# Exploring mutations in a minibinder against a bacterial cytidylyltransferase

The target is 2-C-methyl-D-erythritol 4-phosphate cytidylyltransferase from Bacillota.

Target sequence: MQRPFVTAVVTGAGLGTRMGHGKNKMLIEIDGGRVLQRALRALRRSGVFDAYVVVVKEDILETVKKDILPQVFGENFSRVTVCLGGPTRQDSVKMGLAHLPEETDIIAVHDGARPFVSTAVIQRCLSRVEQGDVDGAICVLPMKDTVKFVNEKGVIENTPNRAHLFSAQTPQMFTKSVLLDAYEKAIWEQIPITDDAQMVEIFGGKVATVEGDEANIKITTPMDLLFGERIVTEREDLDE

Starting binder sequence: MRYRYRVEGRRGSYLALARFYLELARRVARNPSISPEEKARRVADRLEKSLEDYGLYLGRGYKVRIRV

Predicted structure:
Amino acid sequence: MQRPFVTAVVTGAGLGTRMGHGKNKMLIEIDGGRVLQRALRALRRSGVFDAYVVVVKEDILETVKKDILPQVFGENFSRVTVCLGGPTRQDSVKMGLAHLPEETDIIAVHDGARPFVSTAVIQRCLSRVEQGDVDGAICVLPMKDTVKFVNEKGVIENTPNRAHLFSAQTPQMFTKSVLLDAYEKAIWEQIPITDDAQMVEIFGGKVATVEGDEANIKITTPMDLLFGERIVTEREDLDE
Amino acid sequence: MRYRYRVEGRRGSYLALARFYLELARRVARNPSISPEEKARRVADRLEKSLEDYGLYLGRGYKVRIRV
């Protein structure tokens, strides 16, 4: 195979996956489509992934197996694995990494709570990694609001230059060896990490940015569901 | 019925994670840039995580420390 083998690791099992009283947000519907199902369908539609590892909590494992996977991948798609997540987001990513096909060259870590990622964003991330001068690429948006660094007493310490500040989204794509080495070093260094790009950066990896999409929101609150219904309506009007 | 999807239950998922930490330990052991003393400590750290995952499989959240 002349082009890289790309595996998606889709995280849907972290501690922040709940919304309200025990409801697993991965199964909440936006305009008739479940959050996780929409995320998987978006990744599938892009055409860039050779395999998928879907990391979920045990409570939805049977629903994912019986309902979501067949509706996204059909009945005869052999390169999809579902596994259980861990206590933290990083543990859930590690669970996914433990199930990578051996052939994997590039790993895309994607949040299952981001159901609206576009083919264009996915392709920009992959194309950037494929240029070969960086170890990974993530999609980002420029910060719209002024950002304040606030100390533990609640007092403003400084105002960073907004022109250089971006919010991170997923997918976050990396070469397999660099991501595995970063996870190995993180255990050794015990550094607090907020995303996979930060882990790679701290250990000397080069991570580029590509343009994200304002519609690539993370579903975390009930208000995000309202925004999600609007996004679906607008995309159906603009779908080509 | 043909088997289309690989579905890992609780045991399979935690065993895979334990194997993942062992693979990370092997990467440390094979790295010539790491001193023998550092290798021992970093290998032990990965073994500790592997054993802690076994505790999670049993439904217990205990910590393990291996002396090197």

All structures and outcomes described here are computed predictions, not measurements.

## Trial 1: R4H/E8R

If R4H/E8R is made, the binder is predicted to bind the target better. Binder position 4 still only grazes target F77, and position 8 keeps its backbone hydrogen bond to target V82 and its packing against C83 and H99. Elsewhere, binder R27 gains contacts with target S177 and L180, while binder S13, L17 and Y21 lose contacts. This mixed picture does not clearly explain the gain. Both mutations carry forward into the running best.

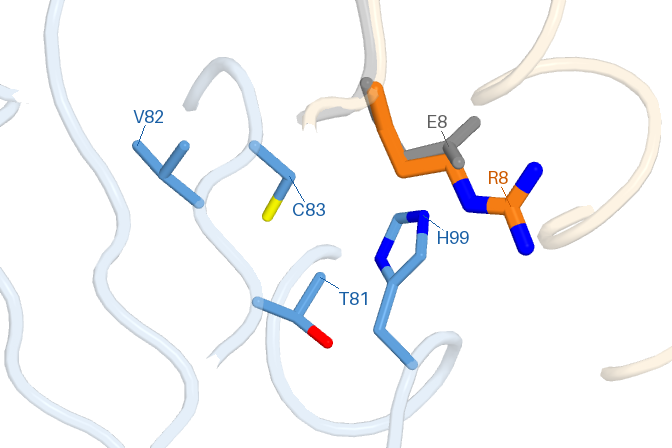
E8R, with the old side chain in gray, the new one in orange, and target T81, V82, C83 and H99 in blue. Dashes in these pictures mark polar contacts in a single prediction; a bond that most other predictions lack is treated as absent in the text.

## Trial 2: R6K/V28R/D45V

Flagging R6K/V28R/D45V: predicted to be far looser than the running best. Beforehand, binder R6 pairs its backbone with target V80 and V82, binder V28 rests against target E184, and binder D45 against target W188. The variant has no reliable placement on the target, so the harm cannot be traced to one mutation. None is kept.

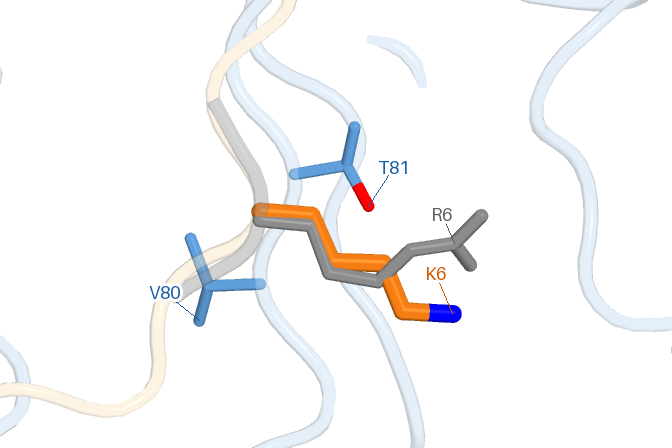
R6K beside target V80 and T81.

## Trial 3: H4Y/D45N

Upon H4Y/D45N, the complex is predicted to form far less readily, and the pair is dropped. Tyrosine enlarges a side chain that hardly reaches target F77, while asparagine preserves size but removes a charge beside target W188. That charge might help organize the binder's arginine-rich second helix, but without a dependable structure this is conjecture.

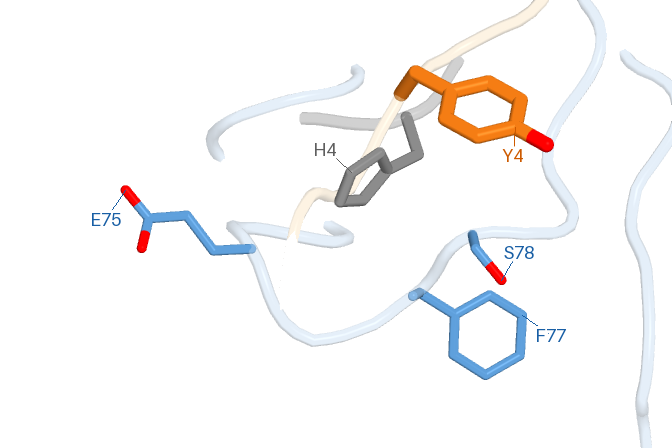
H4Y near target E75, F77 and S78.

## Trial 4: Y5M/F20M

Change: Y5M/F20M. Predicted effect on the binder's hold: far looser. Binder Y5 hydrogen-bonds to the backbone of target L69 and G74 and lies against L69, P70 and V80. Binder F20 nestles among target K94, L97, A98 and L180. Methionine is hydrophobic but has neither a rigid ring nor a hydroxyl, which may be why no convincing complex emerges. Both aromatics stay.

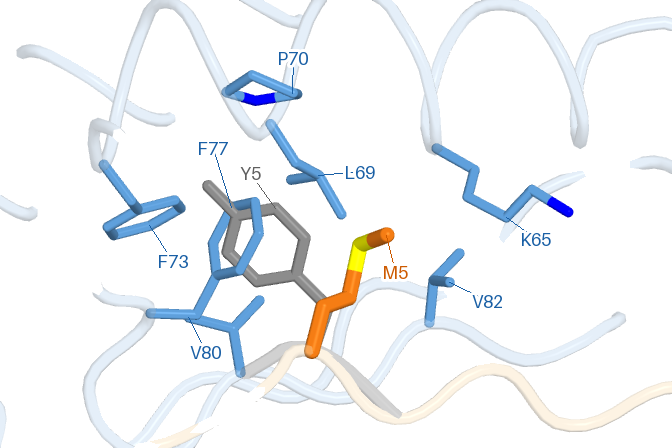
Y5M among target residues including L69, P70, F73 and V80.

## Trial 5: R8E/R46K

With R8E/R46K, the binder is expected to bind better. Position 8 returns to glutamate with the same contacts. In the binder's second helix, K46 preserves arginine's salt bridge to target E184 and adds packing against E184 and I187, while binder K49 also reaches I187. The slimmer lysine may let this helix settle closer, though its effect is not isolated. This becomes the running best.

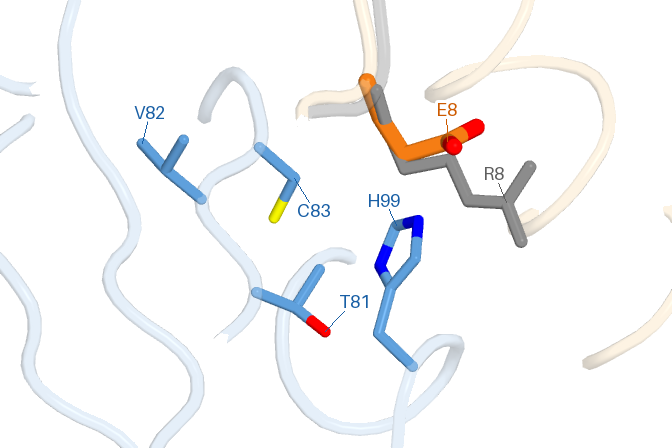
R8E beside target T81, V82, C83 and H99.

## Trial 6: E8Q/L24K

Flagging E8Q/L24K: modelled as much looser than the running best, and not kept. The variant's placement is uncertain. Glutamine could still make position 8's backbone bond, so suspicion falls on binder L24, which sits in the first helix against target L180 and E184. Despite the nearby acid, lysine may be a poor substitute for that nonpolar packing.

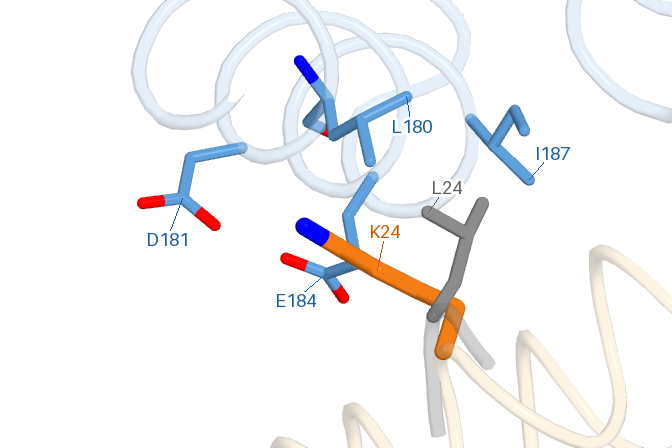
L24K laid onto the earlier design's pose, with target L180, D181, E184 and I187.

## Trial 7: E8L/R41E

Upon E8L/R41E, the complex is predicted to form about as readily. Binder L8 keeps the backbone bond to target V82 and the contacts with C83 and H99. Binder E41 lies against target W188 as arginine did. Neither position seems to require a particular charge, unless the effects cancel. The running best is unchanged.

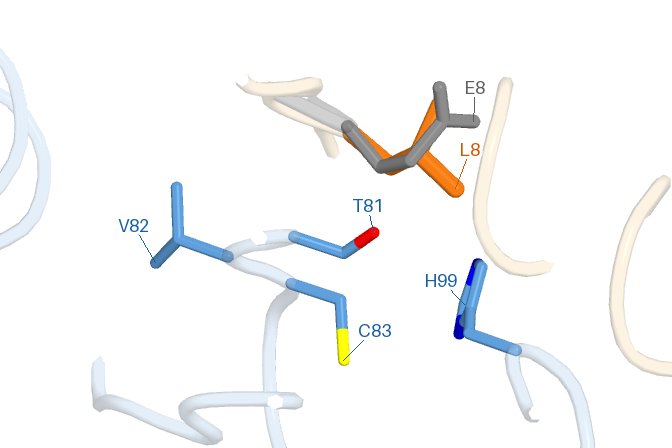
E8L beside target T81, V82, C83 and H99.

## Trial 8: G9M/R10Y/R41L

Change: G9M/R10Y/R41L. Computed effect on the hold: far looser, so the set is discarded. Binder G9 and R10 only brush target L84, and binder R41 touches target W188. No trustworthy structure shows their replacements. Glycine may supply a backbone shape needed where the loop enters the first helix.

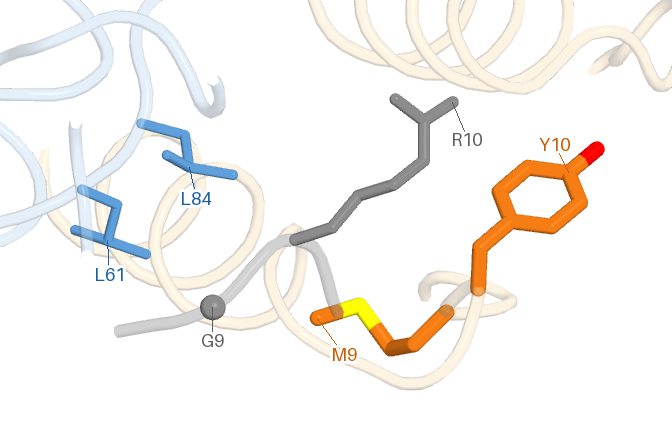
G9M and R10Y laid onto the earlier design's pose, with target L61 and L84.

## Trial 9: H4T/A16E

If H4T/A16E is made, predicted binding is far worse. In the running best, binder H4 hydrogen-bonds to the backbone of target E75, and binder A16 sits against target H99. A larger, charged glutamate may not fit alanine's space, though the variant cannot be placed well enough to tell. Neither mutation carries forward.

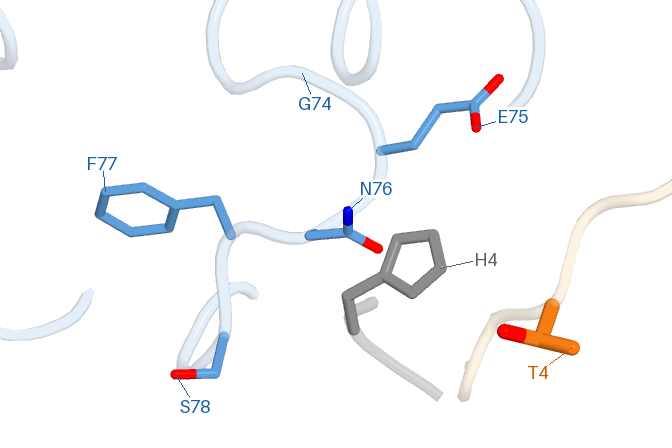
H4T laid onto the earlier design's pose, with target G74 through S78.

## Trial 10: E8D/S13N/F20Y

Flagging E8D/S13N/F20Y: expected to be far looser than the running best, and set aside. The mutations alter the loop beside target V82, a serine hydrogen-bonded to the backbone of target L84, and the ring against target L97 and A98. Aspartate tends to disfavor extended backbone pairing, and asparagine needs more room than serine. Either could matter, but the new contacts are unresolved.

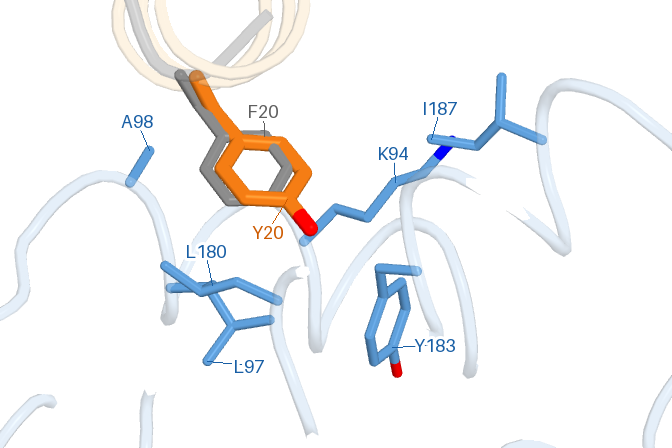
F20Y laid onto the earlier design's pose, with target residues including K94, L97, A98 and L180.

## Trial 11: H4R/R6P/Y14F

Upon H4R/R6P/Y14F, the modelled complex forms far less readily, with no well-defined arrangement. Proline lacks an amide hydrogen, so it plausibly breaks binder R6's backbone pairing with target V80 and V82. The changes at binder H4, beside target E75, and binder Y14, against target M95, cannot be judged separately. The running best stands.

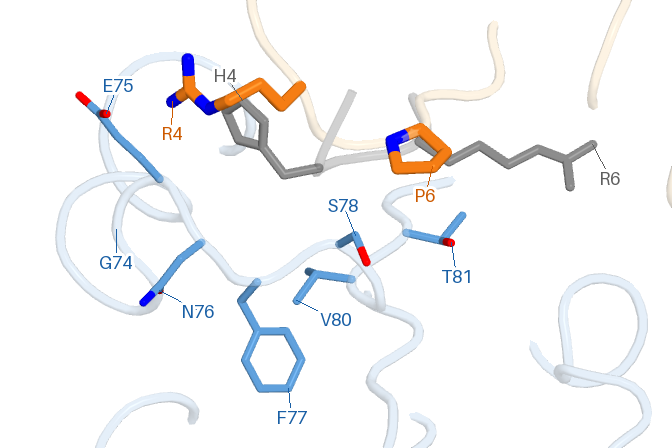
R6P and H4R with target residues including E75, F77, V80 and T81.

## Trial 12: V7W/D45Q

Change: V7W/D45Q. Predicted effect on the hold: far looser. Binder W7 keeps valine's contacts with target L61, K65 and V82 and adds C83 and L84. Binder Q45 stays on target W188 and gains a hydrogen bond to the I187 backbone. However, binder E8 loses its backbone bond to target V82 and its packing against C83 and H99. The bulky indole may pry the loop away, costing more than the added contacts repay. The pair is dropped.

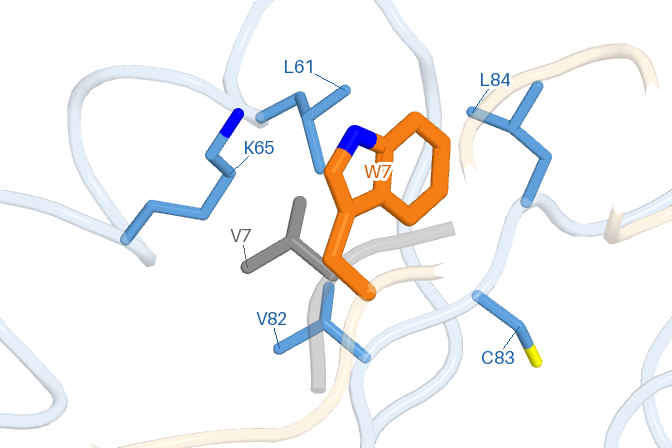
V7W among target L61, K65, V82, C83 and L84.

## Trial 13: R10E/F20Y

If R10E/F20Y is made, the binder is predicted to bind about equally well, so the running best remains. Binder position 10 skims target L84 with either charge. Binder Y20 holds on to target K94, L97 and A98, though not L180. This site apparently accepts either ring, suggesting that trial 10's loss involves its other mutations.

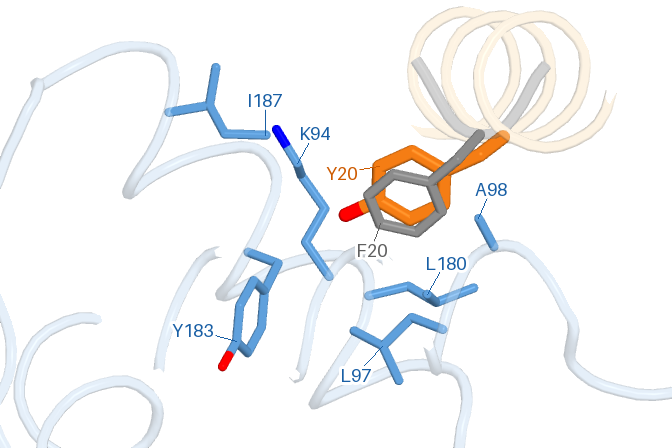
F20Y among target K94, L97, A98, L180, Y183 and I187.

## Trial 14: Y5I/R27H

Flagging Y5I/R27H: predicted to be much looser than the running best, and not retained. Isoleucine cannot make binder Y5's side-chain hydrogen bonds. Binder R27 hydrogen-bonds to target S177 and forms a salt bridge with D181, which the shorter, mostly neutral histidine would struggle to reproduce. Either loss could explain why the variant finds no clear position.

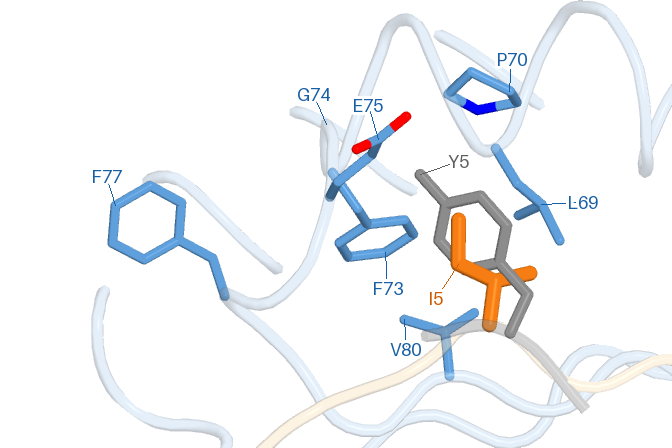
Y5I among target residues including L69, P70, G74 and V80.

## Trial 15: H4R/S33K/D53Y

Upon H4R/S33K/D53Y, the complex is predicted to form more readily. Binder R4 gives up histidine's contacts with target E75 and N76 and merely grazes F77. Binder positions 33, in a loop, and 53, in the second helix, make no lasting target contact before or after. The contacts do not explain the gain. All three mutations enter the running best.

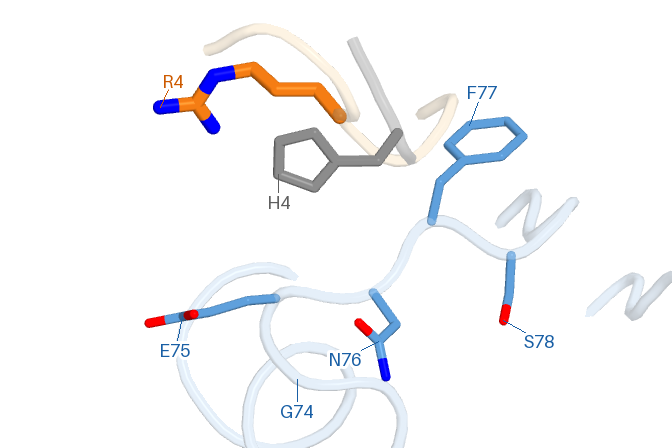
H4R near target G74 through S78.

## Trial 16: Y5K/E38L

Change: Y5K/E38L. Expected effect on the hold: far looser, so neither is kept. Binder E38 scarcely meets target W188, whereas binder Y5 lies against target L69, P70, F73 and V80. Replacing its ring with a charge on this nonpolar patch is the likelier cause, although the variant's placement is unreliable.

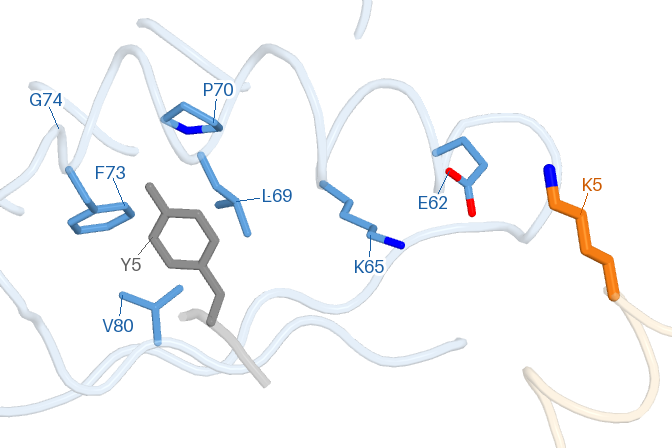
Y5K laid onto the earlier design's pose, with target residues including L69, P70, F73 and V80.

## Trial 17: R6L/R10Y

With R6L/R10Y, the binder is predicted to bind worse. Binder L6 preserves the backbone pairing with target V80 and V82 but loses contact with T81. Binder Y10 packs more fully against target L84 and hydrogen-bonds to the G85 backbone, while binder E8 loses target C83. The lost loop packing may outweigh the gains, and the pair is dropped.

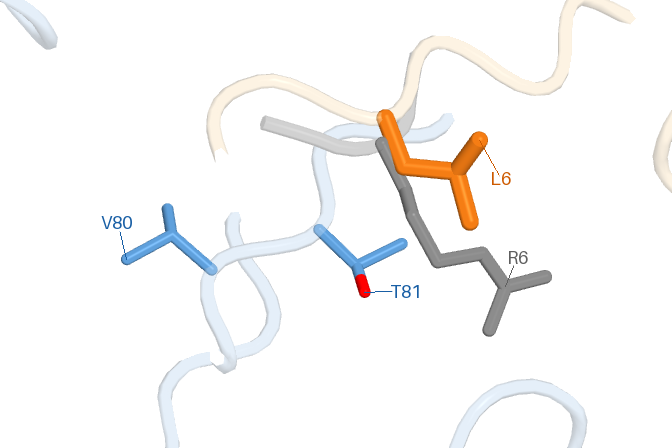
R6L beside target V80 and T81.

## The final design

The overall best comes from trial 15 and is predicted to bind far better than the start. Because positions 4 and 8 return to their original residues, its net mutations are S33K/R46K/D53Y.

Final binder sequence: MRYRYRVEGRRGSYLALARFYLELARRVARNPKISPEEKARRVADKLEKSLEYYGLYLGRGYKVRIRV

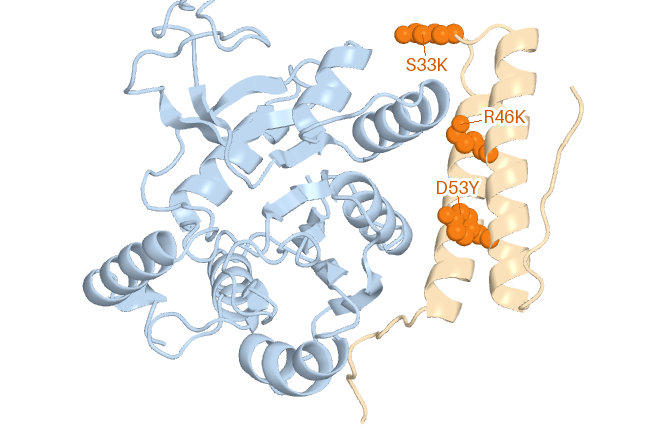
The final complex, with the target in pale blue, the binder in pale orange, and side chains that differ from the start as orange spheres.

## What this target wants from a binder

Every trial combines mutations, so preferences at single positions are inferences.

The predictions favor an extended binder loop whose positions 6 and 8 pair with the backbone of target V80 and V82. They favor tyrosine at 5 for packing and hydrogen bonding, arginine at 6 against target T81, and compact valine at 7. Position 8 accepts glutamate, arginine or leucine.

On the binder's first helix, they favor small residues at 13 and 16, an aromatic ring at 20, leucine at 24, and arginine at 27 to reach target S177 and D181. On the second, they favor lysine at 46 against target E184 and I187, and keeping aspartate at 45 beside target W188.

The predictions argue against removing the rings at 5 and 20, placing proline at 6, adding bulk at 7 or 9, or introducing charge at 16 or 24. Extra contacts appear not to pay when they disturb the loop's fit along the target strand.